# An antibody Fv against a fungal DEK-C domain

The antibody covers a patch of the DEK-C domain-containing protein from Agaricomycetidae where helices meet an exposed loop. This surface mixes aliphatic side chains with backbone groups available for hydrogen bonding. All structures and binding effects described here are computed, and none has been measured.

Target sequence: MPMPVGGGGFDVGGGGPSDAELEGAVQDVLRNADLNTVTKREVRRTLEERFGMDLMSRKATINAVIDMVLLSQ

Starting Fv: VH: QVQLVQSGAEVKKPGASVKLSCKASGFTSGIRAISWVRQAPGQGLEWMGEIISVLDRINYAQKFQGRVTITADTSTSTAYMELSSLRSEDTAVYYCARSKPEVVGDRIHLYGKGFDSWGQGTLVTVSS VL: DIQMTQSPSSLSASVGDKVTITCHASQGISNYLAWYQQKPGKAPKPLIYAASNLQSGVPSRFSGGGSGADYTLTISSLQPEDFATYYCQQTYSTPWTFGQGTKVEIK

The predicted pose of the binder on its target:
Amino acid sequence: MPMPVGGGGFDVGGGGPSDAELEGAVQDVLRNADLNTVTKREVRRTLEERFGMDLMSRKATINAVIDMVLLSQ
Amino acid sequence: QVQLVQSGAEVKKPGASVKLSCKASGFTSGIRAISWVRQAPGQGLEWMGEIISVLDRINYAQKFQGRVTITADTSTSTAYMELSSLRSEDTAVYYCARSKPEVVGDRIHLYGKGFDSWGQGTLVTVSS
Amino acid sequence: DIQMTQSPSSLSASVGDKVTITCHASQGISNYLAWYQQKPGKAPKPLIYAASNLQSGVPSRFSGGGSGADYTLTISSLQPEDFATYYCQQTYSTPWTFGQGTKVEIK
Repeated sequence: MPMPVGGGGFDVGGGGPSDAELEGAVQDVLRNADLNTVTKREVRRTLEERFGMDLMSRKATINAVIDMVLLSQ
Repeated sequence: QVQLVQSGAEVKKPGASVKLSCKASGFTSGIRAISWVRQAPGQGLEWMGEIISVLDRINYAQKFQGRVTITADTSTSTAYMELSSLRSEDTAVYYCARSKPEVVGDRIHLYGKGFDSWGQGTLVTVSS
Repeated sequence: DIQMTQSPSSLSASVGDKVTITCHASQGISNYLAWYQQKPGKAPKPLIYAASNLQSGVPSRFSGGGSGADYTLTISSLQPEDFATYYCQQTYSTPWTFGQGTKVEIK
């Protein structure tokens, strides 16, 4: 089951958001960010608030998603 | 190679509007971030505004706020710029340009690599 | 707005000369500075980004330097194809402002 954004609980066996869910969430966060000053740490903290969980174990994945969204081609 | 191909030259009277197009083709399938930059005869370069399609964001230089409208059609990889209430001082070559983002350490900077691709330019002449 | 001031506004040089163009920003811009070359009737051509990084395909005779608010473009040995107008641009904060340009002419 995909983890719902902003509304659902986390179920047994769920490890947190998928890579695809992270991509969409990163885009949402960046849509509202100050693109002159935002940091990857700030994006990650906003994602943690959105998903209601610690995402430190996903830091490398989140950083890679941020790079993919911003630096593609 | 990314190519930005712009619409043809325009001749307008004061008070009219002009809408220019900028089609991206080449290695990418869509428009990422496109700026419009103009150059009056014998003058330097002036940034007018940008559209960042991936983020659904549009920013305008304050000088053009209220007169410029920038849009994009992602299905055709085309950006548009419309400038209204034209005056003779709006006579210029109008360029579209694509920005390259950069990430250095933890910091994100959307324009850290400058404008890496430019369209060929579109001359807009405003005369009575 | 960050004001960008280039020096000189124009210069005359011979093939083989070393040419240096300076660009002063009205505040520090943390090396977020680009350089462009423009020939009459053509779009600007990207040369340098982030103060010192050459864009792909740019000859090694071009180099960029500086930091803080003061930056330079250097052409170590001017070639016939280098006669053009050069622009700096800050990419630190909106609006993205350009210098007024430096015209490099045949002596």

Antibody residues carry HC or LC for the heavy or light chain and are numbered sequentially along each; unprefixed residues belong to the target.

Initially, CDR-H2 sits against Leu30 and Arg31 in one helix. CDR-H3 follows the loop from Leu35 to the next helix at Lys40 and also reaches Leu70 and Leu71. Each variant is made from the running best and compared with it.

## HC I52K/L55Y

HC I52K/L55Y is predicted to leave binding about the same. In CDR-H2, HC Lys52 packs against Leu35, which the isoleucine only grazed. HC Tyr55 hydrogen-bonds to the Gln27 backbone but gives up the leucine's packing on Leu30 and backbone bond to Arg31. HC Arg57 also loses some contacts, so gains and losses may cancel. The starting design stays.

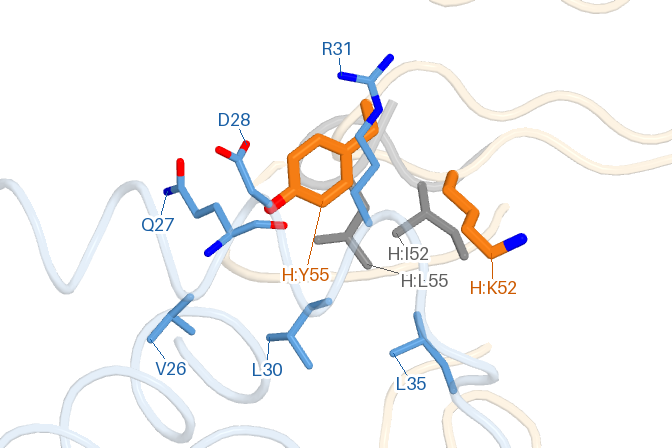
HC I52K/L55Y near Gln27, Leu30, Arg31 and Leu35, with old side chains gray, new ones orange and target residues blue. Here and below, any dashes link polar atoms that lie close in one sampled model; the text goes by what most predictions agree on, which may be fewer bonds.

## HC D106Q with LC W96L

Pairing HC D106Q with LC W96L makes no appreciable difference to predicted binding. HC Asp106 in CDR-H3 hydrogen-bonds to Thr39 and the backbone of Lys40 and Arg41; glutamine keeps only the backbone-to-backbone bond with Lys40. LC Leu96 loses the tryptophan's faint touch on Asn36. Both side chains seem dispensable here, and neither substitution is kept.

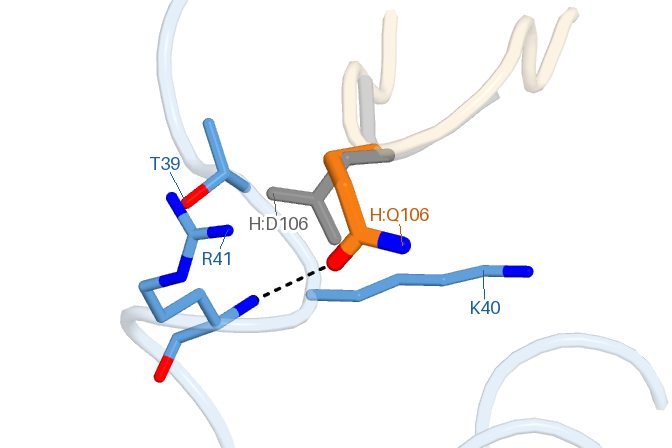
HC D106Q beside Thr39, Lys40 and Arg41.

## HC I31F/H109S

HC I31F/H109S is predicted to boost binding and becomes the running best. Neither side chain at HC 31 in CDR-H1 makes steady contact. In CDR-H3, histidine barely reached Leu35, whereas HC Ser109 packs against Asn36 and hydrogen-bonds to it. HC Tyr111 and LC Tyr32 also gain bonds to Asn36. The smaller serine may let the loop settle closer, although the pair is not tested separately.

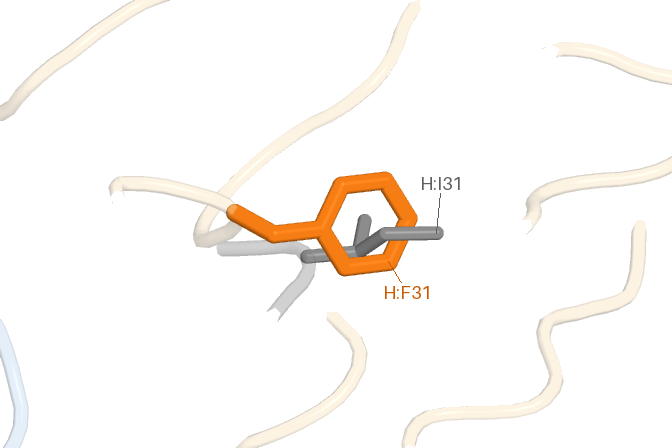
HC I31F, with the old binder laid onto the new pose and no target residue close enough to draw.

## HC V54D

On its own, HC V54D is predicted to diminish binding. The CDR-H2 valine lightly touches Gln27 and Val69, while aspartate makes no steady contact. A carboxylate is plausibly a poor neighbor for nonpolar Val69, so valine stays.

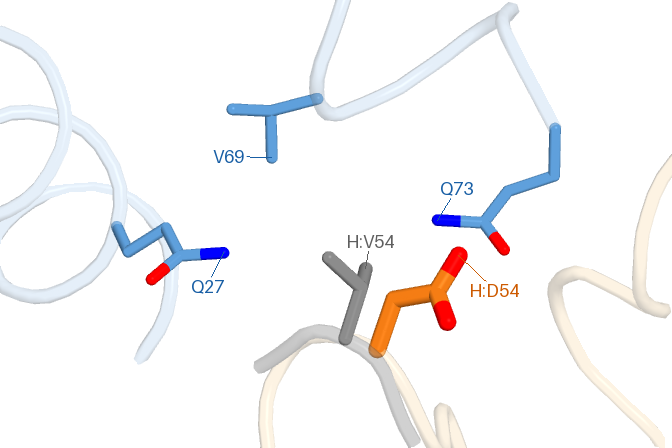
HC V54D near Gln27, Val69 and Gln73.

## HC V54A/Y111L

With HC V54A/Y111L, predicted binding is sharply diminished, and no reliable pose emerges. Alanine shortens the side chain facing Gln27 and Val69, and leucine replaces the CDR-H3 tyrosine whose backbone bonded to Asn36. Either could be responsible, and both are dropped.

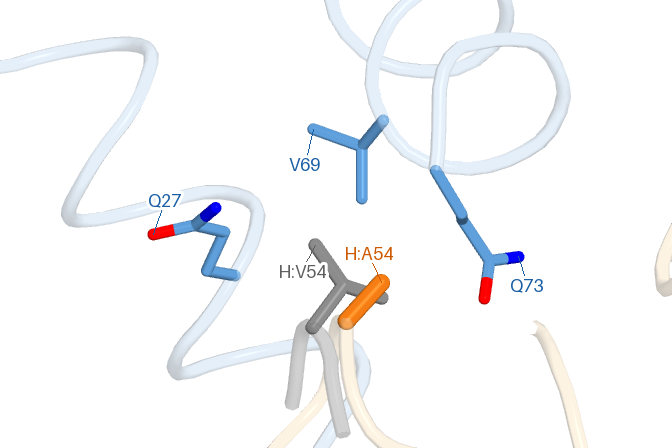
HC V54A near Gln27, Val69 and Gln73.

## HC R57L/P101D/L110V/Y111F

HC R57L/P101D/L110V/Y111F is predicted to diminish binding greatly, leaving the docking uncertain. In the running best, HC Arg57 hydrogen-bonds to the backbone of Leu30, Arg31 and Ala33, which a leucine side chain cannot do. The other substitutions put a charge where HC Pro101 met Leu71 and alter residues lying along Leu35 and Asn36. Their effects cannot be separated, and none is retained.

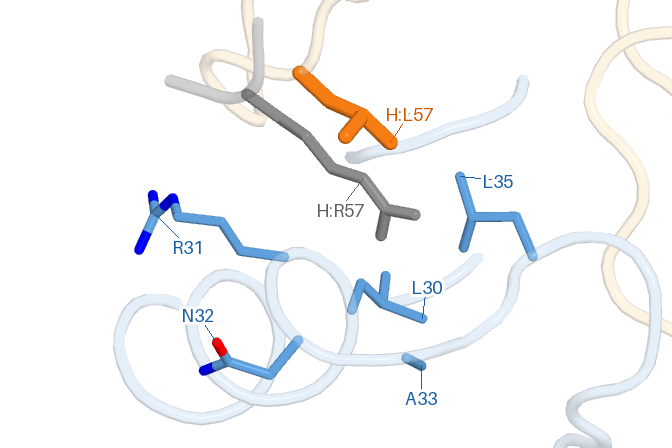
HC R57L beside the stretch from Leu30 to Leu35.

## HC T28N/R32H/I52F/L110A

A large boost in binding is predicted for HC T28N/R32H/I52F/L110A, which becomes the running best. HC Arg32 only brushed Leu71 and Ser72; histidine bonds to the Leu70 backbone and packs on Leu71 and Gln73. HC Phe52 turns a marginal contact into packing against Leu35 and Leu70, a natural setting for an aromatic ring.

HC Ala110 preserves the leucine's packing and backbone bond with Leu35, while HC Asn28 loses a faint contact with Gln73. Closer packing around the target's leucines probably helps, but no single substitution can take the credit.

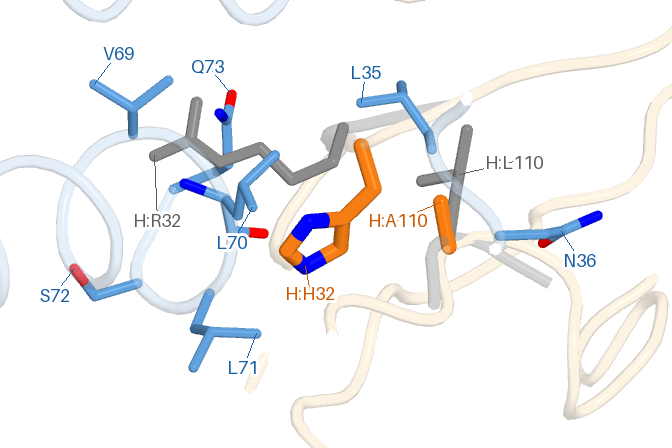
HC R32H and L110A with Leu35, Asn36 and the stretch from Val69 to Gln73.

## HC L55I/Y111L

HC L55I/Y111L is predicted to diminish binding and is set aside. HC Ile55 reproduces the leucine's contacts with Gln27, Leu30 and Arg31. HC Leu111, however, loses the tyrosine's packing and backbone bond with Asn36, and HC Arg107 lets go of Asn36 and Thr37. This points tentatively to the tyrosine supporting CDR-H3 against the target loop.

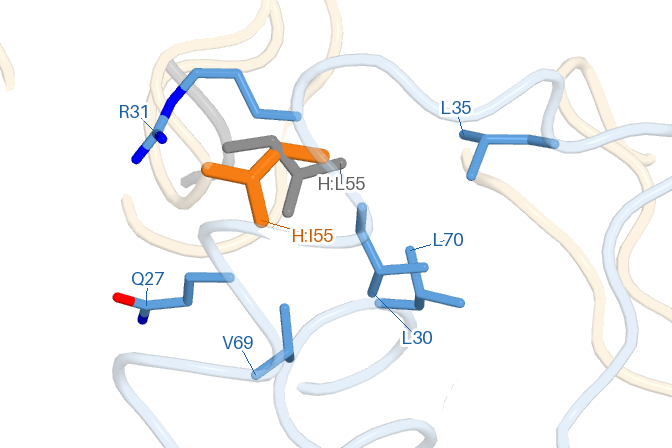
HC L55I among Gln27, Leu30, Arg31 and Val69.

## HC H32A/F52Y

For HC H32A/F52Y, the prediction is greatly diminished binding, so the running best stands. Alanine loses the histidine's bond to Leu70 and its packing on Leu71 and Gln73. HC Tyr52 keeps Leu35 but no longer packs on Leu70, perhaps because its hydroxyl fits poorly there. Both changes reduce contact with the same helix end.

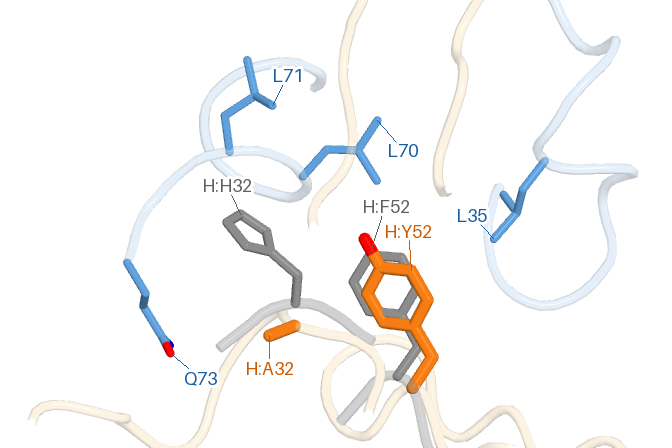
HC F52Y and H32A near Leu35, Leu70, Leu71 and Gln73.

## HC D106Y/Y111Q

HC D106Y/Y111Q is predicted to diminish binding severely and yields no dependable pose. It places a bulky ring where aspartate met Lys40 and Arg41, and removes the ring that packed on Asn36. Since glutamine was tolerated at HC 106, bulk there or loss of HC Tyr111 seems a likelier cause than lost charge. The variant is discarded.

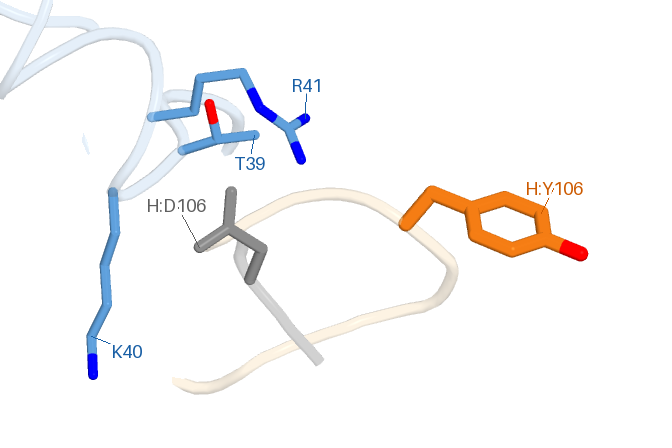
HC D106Y near Thr39, Lys40 and Arg41, with the variant laid onto the earlier pose.

## HC F31L/R107L

Predicted binding is strongly diminished by HC F31L/R107L, and neither substitution carries forward. HC Leu31 actually gains packing on Val69 and Ser72, where phenylalanine only grazed Gln73. HC Leu107 still packs on Thr37 but cannot make the arginine's bond to the Asn36 backbone, and HC Tyr111 loses its Asn36 bond too. The loosened hold on the loop may outweigh the new packing.

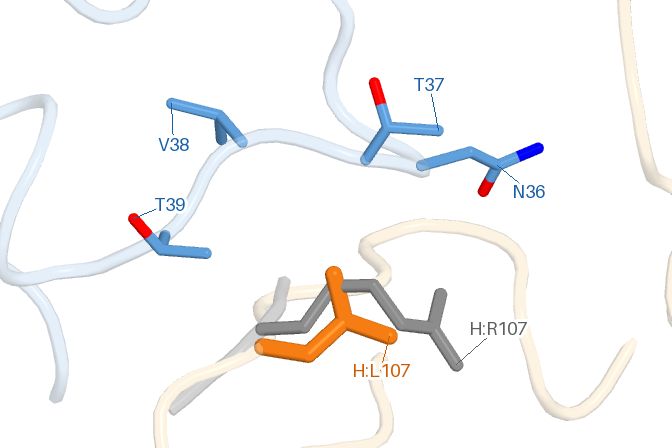
HC R107L beside Asn36, Thr37, Val38 and Thr39.

## HC V103I

The single substitution HC V103I is predicted to boost binding, giving a new running best. The CDR-H3 valine packed only on Lys40; isoleucine also reaches Asp67 and Leu71. Its extra carbon appears to fill space between the two helices.

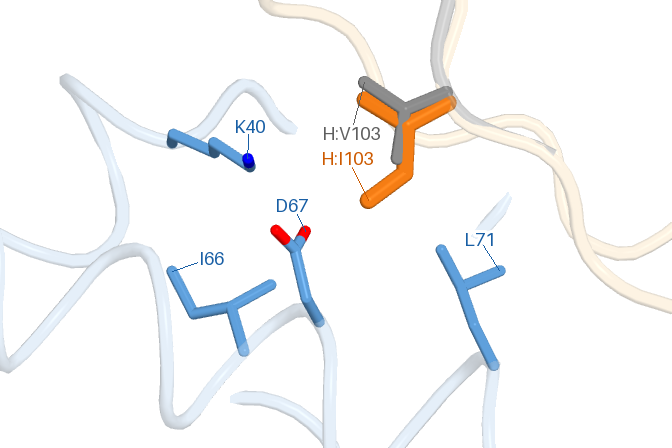
HC V103I among Lys40, Ile66, Asp67 and Leu71.

## HC R57L/I103F

HC R57L/I103F is predicted to diminish binding markedly and is not kept. HC Phe103 extends the isoleucine's packing to Ile66 and Leu70. HC Leu57, though, loses the arginine's bonds to the Leu30, Arg31 and Ala33 backbone and barely meets the target. That loss is the likelier explanation, although the larger ring could contribute.

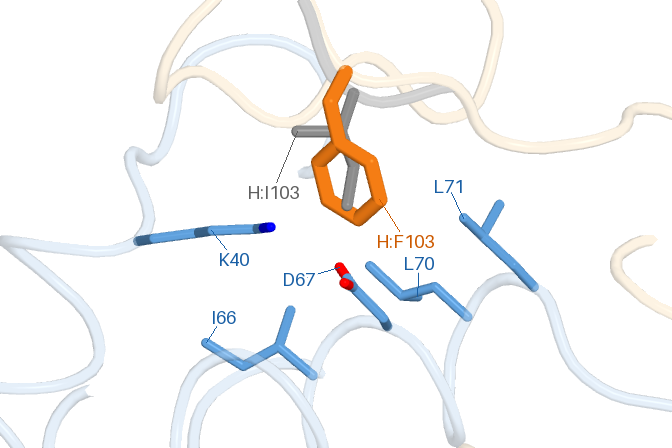
HC I103F among Lys40, Ile66, Asp67, Leu70 and Leu71.

## HC F52I/R57L/D106P/I108K

With HC F52I/R57L/D106P/I108K, binding is predicted to be heavily diminished, and the pose is unresolved. The substitutions remove the ring on Leu35 and Leu70 and the arginine at the helix end. Proline lacks a backbone NH, which could disrupt pairing with Lys40, and lysine brings charge where HC Ile108 packed among Leu35, Val38 and Leu70. All are dropped.

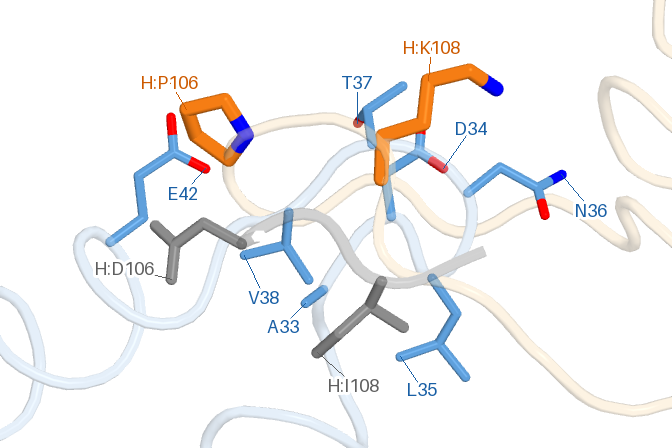
HC I108K and D106P near Leu35, Thr37 and Val38, with the variant laid onto the earlier pose.

## HC G30R/S53D/R57G/D106Y

HC G30R/S53D/R57G/D106Y is predicted to diminish binding drastically, with no trustworthy pose. Charged side chains replace small residues that skimmed Gln73, glycine removes the arginine's hydrogen-bonding group, and tyrosine again replaces the aspartate at Lys40. The cause cannot be isolated, and the running best is unchanged.

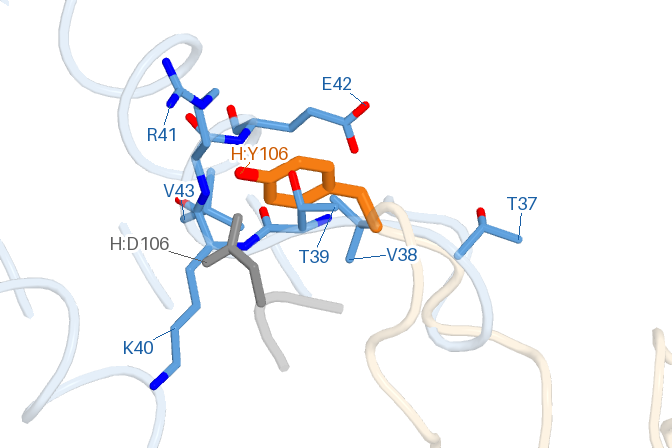
HC D106Y near Thr39, Lys40 and Arg41, with the variant laid onto the earlier pose.

## HC A33P/S99T

HC A33P/S99T is predicted to boost binding and is carried forward. Neither position touches the target steadily, before or after, so direct contacts do not explain the gain. Proline and threonine may restrain CDR-H1 and CDR-H3. Nearby, HC Asn28 gains a backbone bond with Gln73 and HC Phe31 packs on Met68 and Val69, while HC His32 and HC Phe52 give up some contacts.

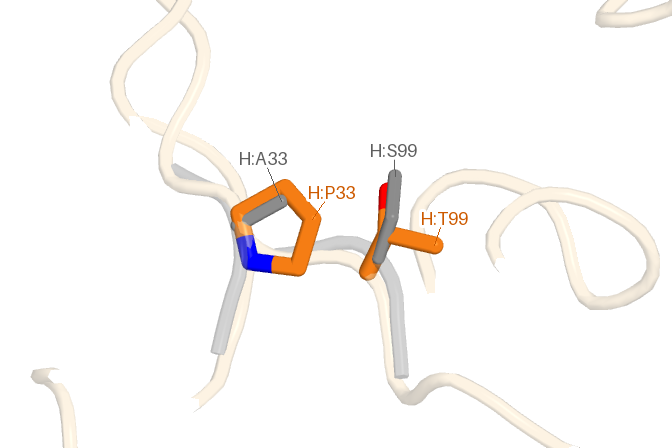
HC A33P and S99T, with no target residue close enough to draw.

## The resulting design and what the target wants

This last variant is the overall best, with a confidently modelled interface and much stronger predicted binding than the start. It carries HC T28N/I31F/R32H/A33P/I52F/S99T/V103I/H109S/L110A and an unchanged LC.

Final Fv: VH: QVQLVQSGAEVKKPGASVKLSCKASGFNSGFHPISWVRQAPGQGLEWMGEIFSVLDRINYAQKFQGRVTITADTSTSTAYMELSSLRSEDTAVYYCARTKPEIVGDRISAYGKGFDSWGQGTLVTVSS VL: DIQMTQSPSSLSASVGDKVTITCHASQGISNYLAWYQQKPGKAPKPLIYAASNLQSGVPSRFSGGGSGADYTLTISSLQPEDFATYYCQQTYSTPWTFGQGTKVEIK

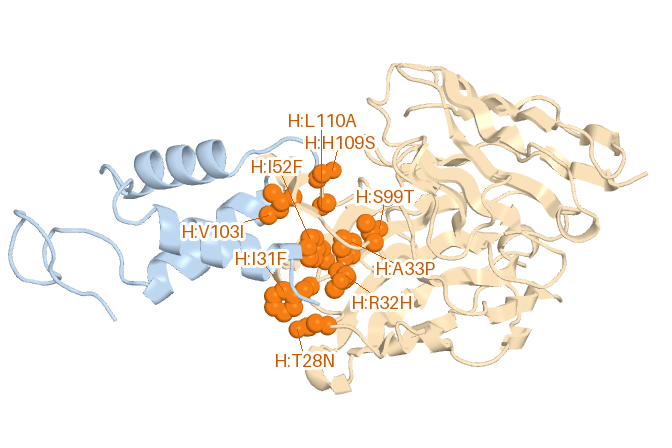
The final complex, with the target pale blue, the binder pale orange and side chains that differ from the start as orange spheres.

The predictions favor a CDR-H3 that pairs its backbone with Leu35, Val38 and Lys40. Asn36 wants hydrogen-bonding partners, supplied by HC Arg107, the backbone of HC Ala110 and HC Tyr111, and the LC. The backbone of Leu30, Arg31 and Ala33 wants a long donor such as HC Arg57. Every variant replacing HC Arg57 or HC Tyr111 fares worse, though always alongside other substitutions.

The nonpolar surface around Leu35, Val69, Leu70 and Leu71 favors hydrophobic partners: isoleucine at HC 103 and 108, phenylalanine at HC 31 and 52, and leucine at HC 55. Small residues suit HC 109 and 110, and the best designs keep histidine at HC 32, with proline at HC 33 and threonine at HC 99 possibly shaping the loops.

The predictions argue against aspartate at HC 54 and, less directly, against tyrosine or proline at HC 106, lysine at HC 108, and trading hydrogen bonds to the target's backbone for extra hydrophobic packing.